# A nanobody against a tail assembly chaperone

An aspartate sat at the center of this site on the tail assembly chaperone, just where a helix gave way to a loop rich in glycine and lysine. Around it lay hydrophobic patches and a second helix studded with glutamates.

Target sequence: MKEITKKIEYKGNEYKLVFNLNVMEEIQNKYGTVARWGEITDGGKKNEPNIKALRFGITCMINEGIEIDNDEKGTDIPLLTEKQVGRIISELGIEEVAEQMQSAVVDSTKSSEKNS

Starting nanobody: QVQLVESGGGLVQAGDSLRLSCAASGRTTRLGAMAWFRQAPGKEREFVAAIEQLFSTTYYADSVRGRFTISKDNAKNTVNLRMNSLKSEDTAIYYCAARRLLQLYDIETPESLDYWGQGTQVTVSS

The two are predicted to dock like this:
Amino acid sequence: MKEITKKIEYKGNEYKLVFNLNVMEEIQNKYGTVARWGEITDGGKKNEPNIKALRFGITCMINEGIEIDNDEKGTDIPLLTEKQVGRIISELGIEEVAEQMQSAVVDSTKSSEKNS
Amino acid sequence: QVQLVESGGGLVQAGDSLRLSCAASGRTTRLGAMAWFRQAPGKEREFVAAIEQLFSTTYYADSVRGRFTISKDNAKNTVNLRMNSLKSEDTAIYYCAARRLLQLYDIETPESLDYWGQGTQVTVSS
Repeated sequence: MKEITKKIEYKGNEYKLVFNLNVMEEIQNKYGTVARWGEITDGGKKNEPNIKALRFGITCMINEGIEIDNDEKGTDIPLLTEKQVGRIISELGIEEVAEQMQSAVVDSTKSSEKNS
Repeated sequence: QVQLVESGGGLVQAGDSLRLSCAASGRTTRLGAMAWFRQAPGKEREFVAAIEQLFSTTYYADSVRGRFTISKDNAKNTVNLRMNSLKSEDTAIYYCAARRLLQLYDIETPESLDYWGQGTQVTVSS
């Protein structure tokens, strides 16, 4: 499994952005496919970006990171709500957080894209 | 700041194949999509194909669907356009273009693209 290196920092807290099978399943349950979620989030060919879809994906990715850390360390750090994540995005800037989210997703899937 | 450089253009015969490449450098992590446009003499620039960064969703103009394939290589920060079954009407300058993440306007509209390469000539003789 590839090492997760993308993070966002907010008020002294560090949130890992994890894109794995668990996150993919959560996104699929809500948007049908991860590809559809990606299109809705960025607006694809002709659509406006969907901030709600962006926030949902980031929330899933942060919470998976928290759950992994809790399992590894035996801690019980609470998950974030979408509202809390919305505040983080607003404070840090939507483009900055979206860049980190995109990088985490691309890094998690890039092992299949070795050719030109 | 992102720079785009095209390569792979040239003179080919109708029915031939050709592969164009676009190398991106700079802060490419800010890019949400990359695209190819083309401009024939006396015509407006027209959309050819695009690929979304997140999950590599692809889009094609009707005139090239089934003949052209857009793909990307994230490790090399390149986007490629494989053009099969070339026709004389494919003769044009081909431009690589890119859109920033969450900068949503119609990817098919040249004015909505944030970055452009200098272009590479493709000439298809009959």

All structures and outcomes here were computed, and none was confirmed by experiment. Numbering runs sequentially along each chain and follows no antibody scheme.

That aspartate, target D42, initially met the binder's third variable loop, CDR3. CDR1 faced the acidic helix, and CDR2 covered a hydrophobic patch around target W37. The starting design served as the first running best.

## The hydrophobic contacts of CDR2 and CDR3

The first mutant combined Y59F and L102Q. Binder Y59 had rested on target G44 and K45, while L102 had touched target P49, I94 and A98 and hydrogen-bonded to D42 through its backbone. Predicted binding was much weaker, and no reliable pose emerged. A polar amide may have suited leucine's nonpolar surroundings poorly, though the lost tyrosine hydroxyl could also have mattered.

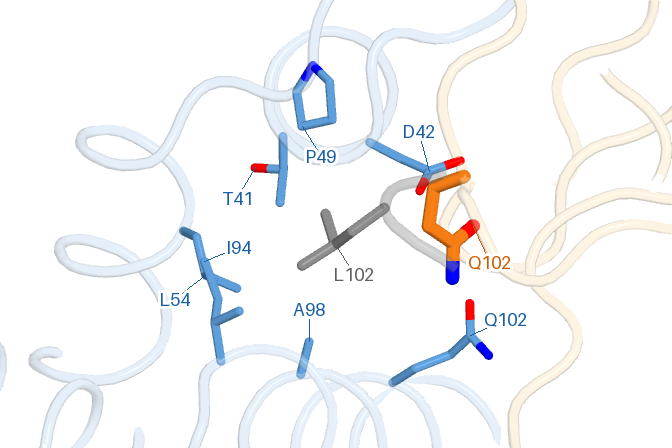
L102Q is laid onto the earlier pose near target P49, I94 and A98, with the old side chain gray, the new one orange and target residues blue. The close-ups each come from a single predicted structure, whose polar contacts are dashed; a bond that most other predictions lack is treated as absent in the text.

Next came F55Y with L104V. Binder F55 had nestled among target F19, V34, A35, W37, G38 and V105, and L104 had leaned on target E48. This pair also weakened predicted binding greatly, leaving the complex too uncertain to read. Burying a hydroxyl in a hydrophobic patch was one plausible cost, inseparable from the effect of the valine.

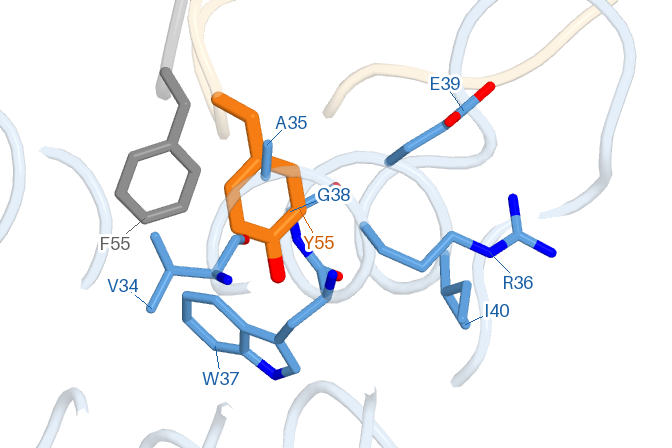
F55Y is laid onto the earlier pose beside target V34, A35, W37 and G38.

## The acidic helix and the target loop

R30S and L104G shortened two side chains. Binder R30 had formed salt bridges with target E95, E96 and E99, and L104 had again lain against target E48. Predicted binding was stronger, and this mutant became the running best. S30 only grazed target E99, as G104 did target N47 and P49, so the contacts did not explain the gain. Glycine may have let CDR3 settle more comfortably against the target loop.

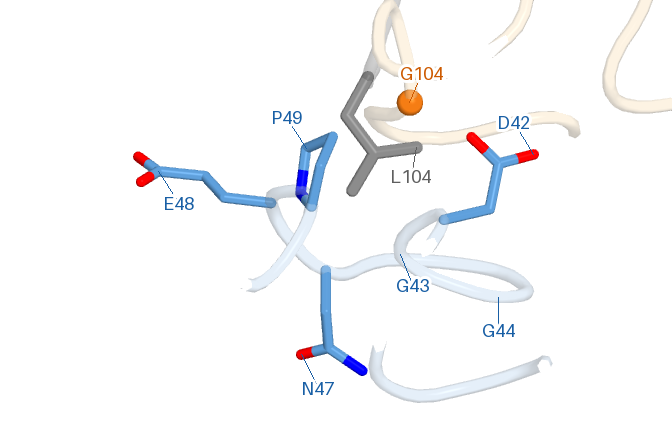
L104G is shown beside target N47, E48 and P49.

On that background, S30I was paired with M34V. Binder S30 had just reached target E99, and M34 had made no consistent target contact. The result was weaker predicted binding. I30 pressed against target E99, while binder V34 stayed out of the interface. A nonpolar group beside a carboxylate may have been unfavorable, or the valine may have altered the packing beneath CDR1.

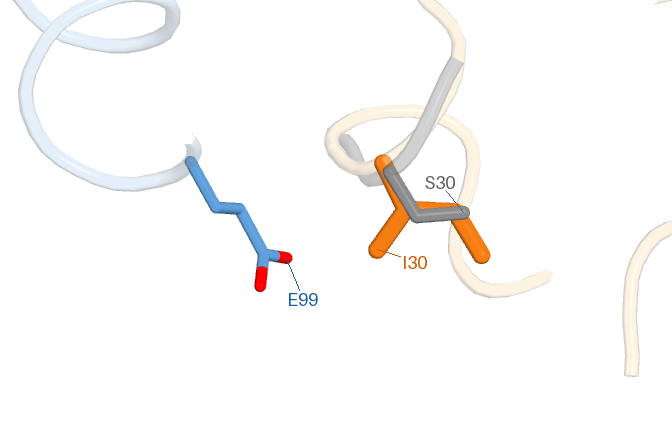
S30I is shown next to target E99.

## Around the central aspartate

E52R and F55S both changed CDR2. Binder E52 had lain against target E39, acid beside acid, and F55 had filled the patch around target W37. Predicted binding strengthened, and both substitutions entered the running best. R52 formed a salt bridge with target D42 and hydrogen-bonded to the backbone of D42 and G43, while binder R99 lost its own bridge to D42. S55 touched only target G38 and E39. Reversing the charge in this acidic neighborhood probably outweighed the loss of the ring.

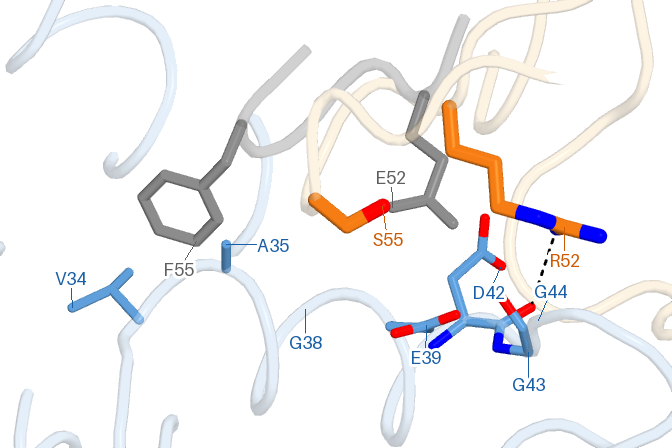
E52R and F55S are shown with target V34, A35, G38, E39, D42 and G43.

The following mutant carried R52L and L102W. Binder R52 had held target D42 and G43, while L102 had contacted target A98 and, through its backbone, D42. Binding was predicted to be far weaker. L52 touched target D42 and G44 without polar bonds, and W102 reached target P49, I51, L54 and I94. The broader hydrophobic contact apparently could not replace the arginine, and the bulky indole may itself have displaced CDR3.

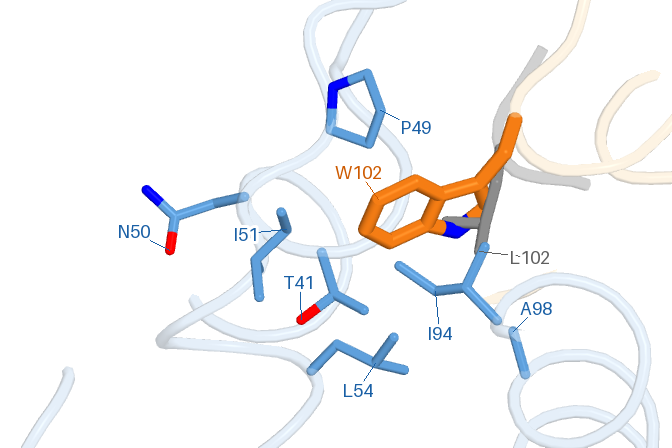
L102W is shown among target P49, I51, L54 and I94.

## Along the acidic helix

T29Y was tested with R100I. Binder T29 had hydrogen-bonded to target E99 and touched S103, and R100 had formed a salt bridge with target E95. Predicted binding came out weaker. Y29 stretched along the helix to hydrogen-bond with target D107 and K110, but I100 found no steady partner, and binder Q103 lost its bond to target E95. Releasing E95 may have cost more than the tyrosine supplied.

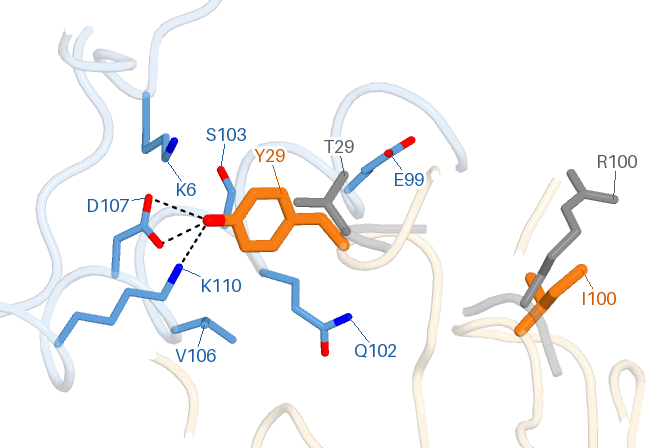
T29Y and R100I are shown with target E99, S103, V106, D107 and K110.

R27K and L101I each kept the side chain's chemical class. Binder R27 had bridged to target E96 and E99, and L101 had sat against target D42, A98 and Q102. Together they weakened predicted binding. K27 retained only the E99 bridge, and I101 no longer met D42. Shape probably mattered, since arginine spans neighboring carboxylates more readily than lysine does, and isoleucine branches closer to the backbone than leucine.

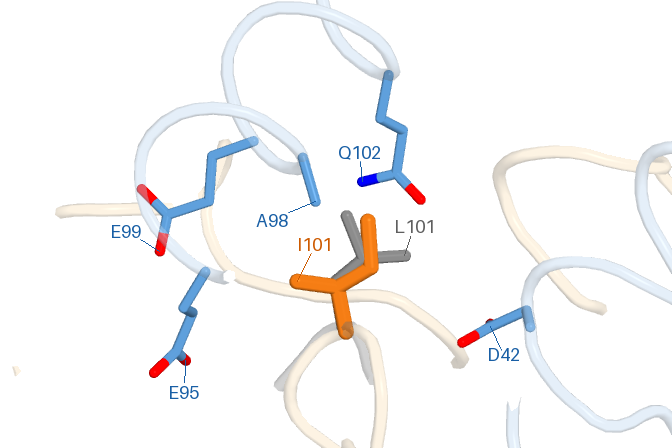
L101I is shown near target D42, A98 and Q102.

## The hydrophobic patch and its rim

G32S accompanied S55L. Binder G32 had brushed target D42 and Q102, while S55 had rested on target G38 and E39. Predicted binding was weaker than for the running best. S32 hydrogen-bonded to target D42 and L55 reached target V34 and A35, contacts that offered no clear explanation. Position 32 may have had little room for a side chain, and leucine covered only part of the patch.

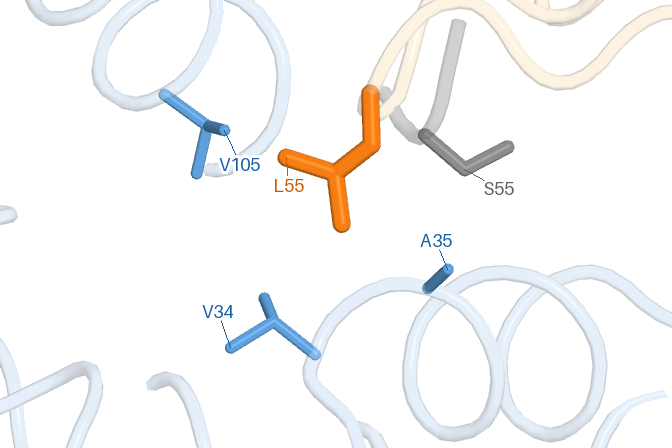
S55L is shown near target V34, A35 and V105, with the old binder laid onto the new pose.

Another mutant joined R52L to S55F, replacing the binder arginine at target D42 and G43 and the serine at target G38 and E39. Predicted binding was essentially unchanged, so the running best stood. F55 returned to target F19, V34, A35, W37 and V105, while L52 lay against target E39, D42 and G44. A gain from the ring plausibly canceled a loss from removing the arginine.

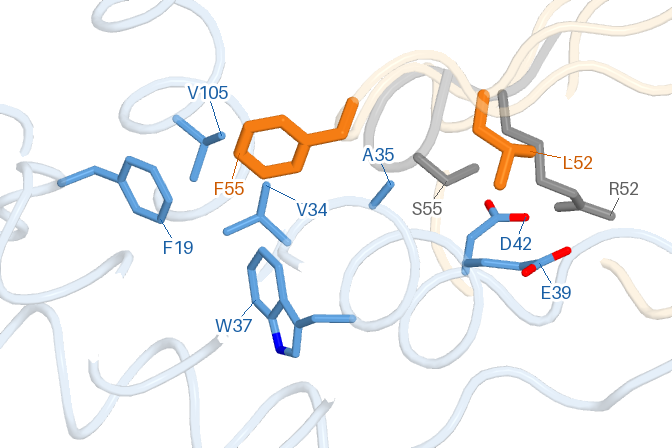
S55F and R52L are shown with target F19, W37, E39, D42 and V105.

G32I and L54N followed. Binder G32 had lightly touched target D42 and Q102, and binder L54 had lodged between the helices against target W37, G38, T41, M101, Q102 and V105. Predicted binding became much weaker, with no trustworthy pose. Crowding at position 32, a polar group in leucine's hydrophobic seat, or both could have been responsible.

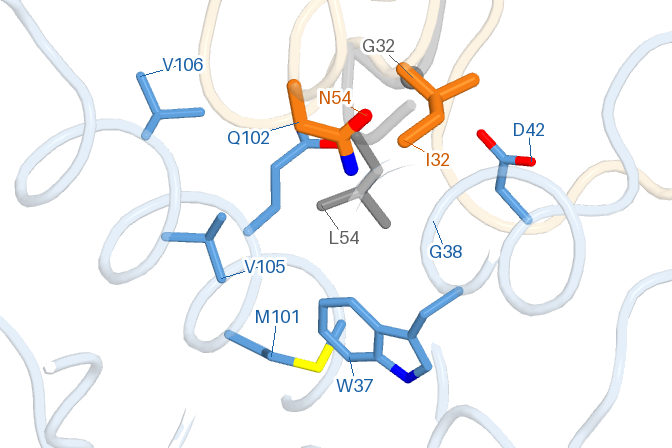
L54N and G32I are shown with target W37, D42, M101, Q102 and V105.

T29S was then combined with S55F. Binder T29 had engaged target E99, Q102 and S103, and S55 had remained beside target G38 and E39. Stronger predicted binding made this mutant the running best. F55 covered target F19, V34, A35, W37, G38, V105 and T109, whereas S29 only skimmed target E99 and Q102. The likely benefit was having the ring and R52 together, although a contribution from T29S could not be excluded.

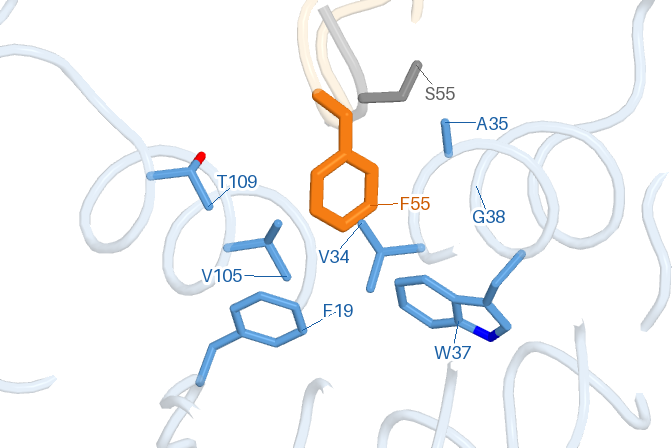
S55F is shown among target F19, V34, W37, V105 and T109, with the old binder laid onto the new pose.

## Between the helices and out to CDR1

S30H came with L101Q. Binder S30 had made glancing contact with target E99, and L101 had lain against target D42, A98 and Q102. The pair gave weaker predicted binding. H30 still hardly met E99. Q101 hydrogen-bonded to the backbone of target A98 but left D42, and binder Y105 lost its bonds to the backbone of target K46. The polar replacement may have disturbed the wider fit of CDR3.

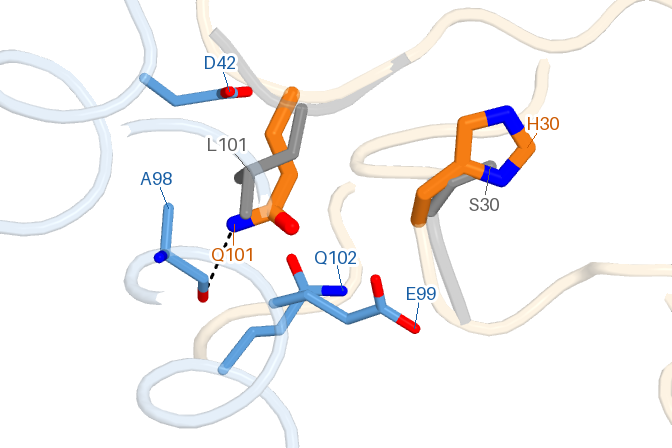
L101Q and S30H are shown with target D42, A98, E99 and Q102.

G32Q and Q103N replaced the binder glycine near target D42 and Q102 and the glutamine bonded to target E95. Predicted binding weakened here too. Q32 pressed on target D42, while N103 merely brushed D42 and no longer bonded to E95. Asparagine was probably too short to reach, and bulk at position 32 may have shifted binder L54, which lost contact with target G38 and M101.

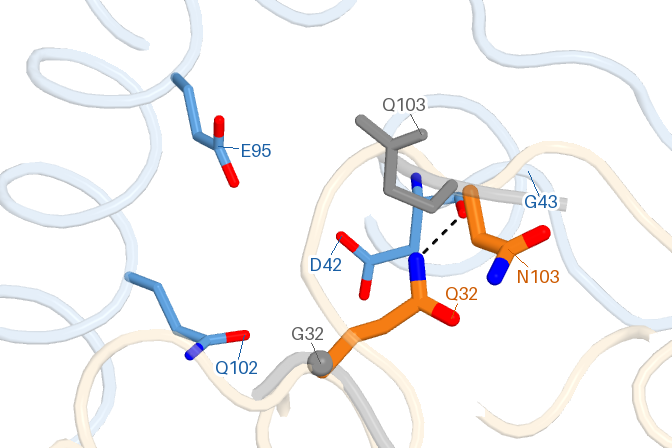
G32Q and Q103N are shown with target D42, G43, E95 and Q102.

R52H was paired with L54N. Binder R52 had engaged target E39, D42 and G43, and binder L54 had touched target G38, M101, Q102 and V105. The predicted binding was far weaker. H52 met D42 without a salt bridge, and N54 kept only Q102. Histidine is shorter than arginine and mostly neutral, so this mutant probably gave up charge pairing and hydrophobic burial at once.

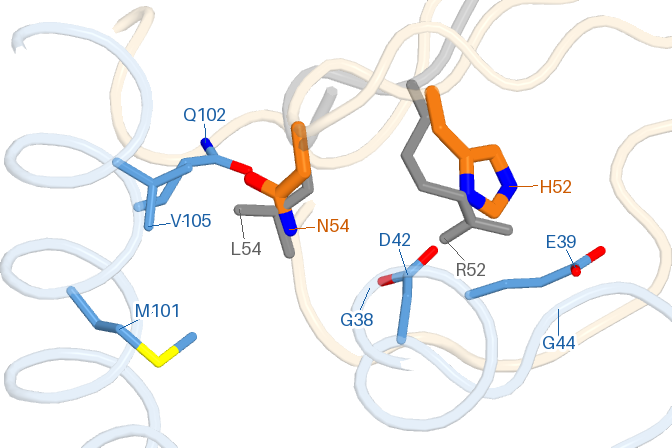
R52H and L54N are shown with target E39, D42, M101, Q102 and V105.

S29K and L31N both lay in CDR1. Binder S29 had scarcely contacted target E99 and Q102, and L31 had hydrogen-bonded to Q102 through its backbone. Predicted binding stayed about level, and the running best was kept. N31 preserved the backbone bond, which presumably needed no particular side chain. K29 added its own backbone bond to Q102 but approached the like charge of target K6, perhaps an even trade.

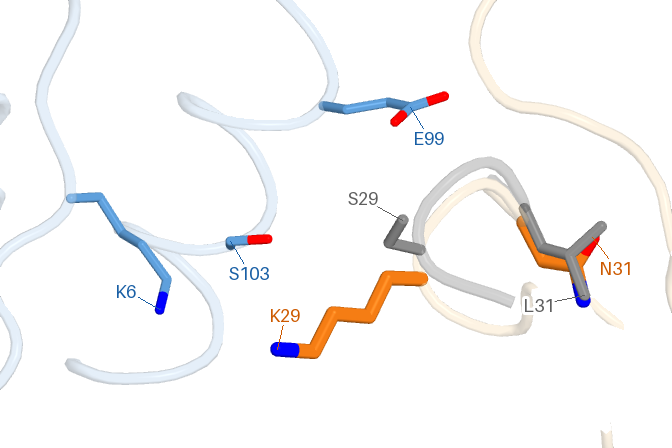
S29K and L31N are shown near target K6, E99 and S103.

## The whole interface

The best design overall carried T29S, R30S, E52R and L104G, with F55 restored, and its predicted binding was much stronger than that of the start.

Final sequence: QVQLVESGGGLVQAGDSLRLSCAASGRTSSLGAMAWFRQAPGKEREFVAAIRQLFSTTYYADSVRGRFTISKDNAKNTVNLRMNSLKSEDTAIYYCAARRLLQGYDIETPESLDYWGQGTQVTVSS

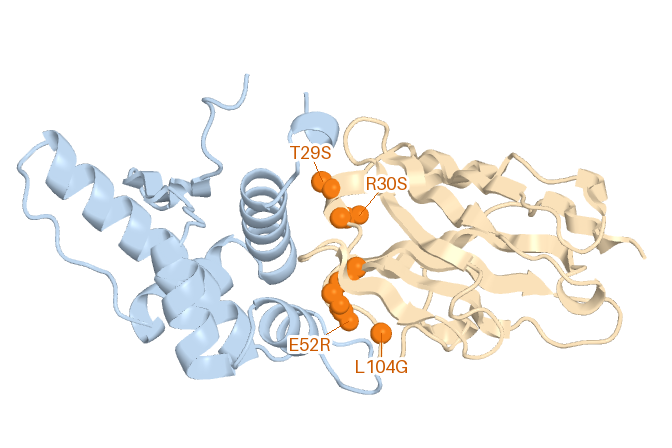
The final complex is shown with the target pale blue, the binder pale orange and side chains that differ from the start as orange spheres.

Because substitutions came in pairs, the preferences of single positions remained inferences. In CDR2, the predictions favored arginine at binder position 52 to pair with target D42, leucine at 54 against target M101 and V105, and phenylalanine at 55 in the patch around target W37.

In CDR3 they favored leucines at 101 and 102 near target A98, a glutamine at 103 long enough to reach target E95, and glycine at 104, beside the backbone bonds from binder Y105 to target K46 and N47. In CDR1 they favored arginine at 27 facing target E96 and E99, serine at 30 and glycine at 32, with more latitude at 29 and 31.

The predictions argued against polar replacements for the binder leucines at 54, 101 and 102, a hydroxyl on the ring at 55, tryptophan at 102, and added bulk at 32. Extra contacts alone were a poor guide, and the strongest predicted binding came with a positive charge beside the central aspartate and a plain aromatic ring in the neighboring hydrophobic patch.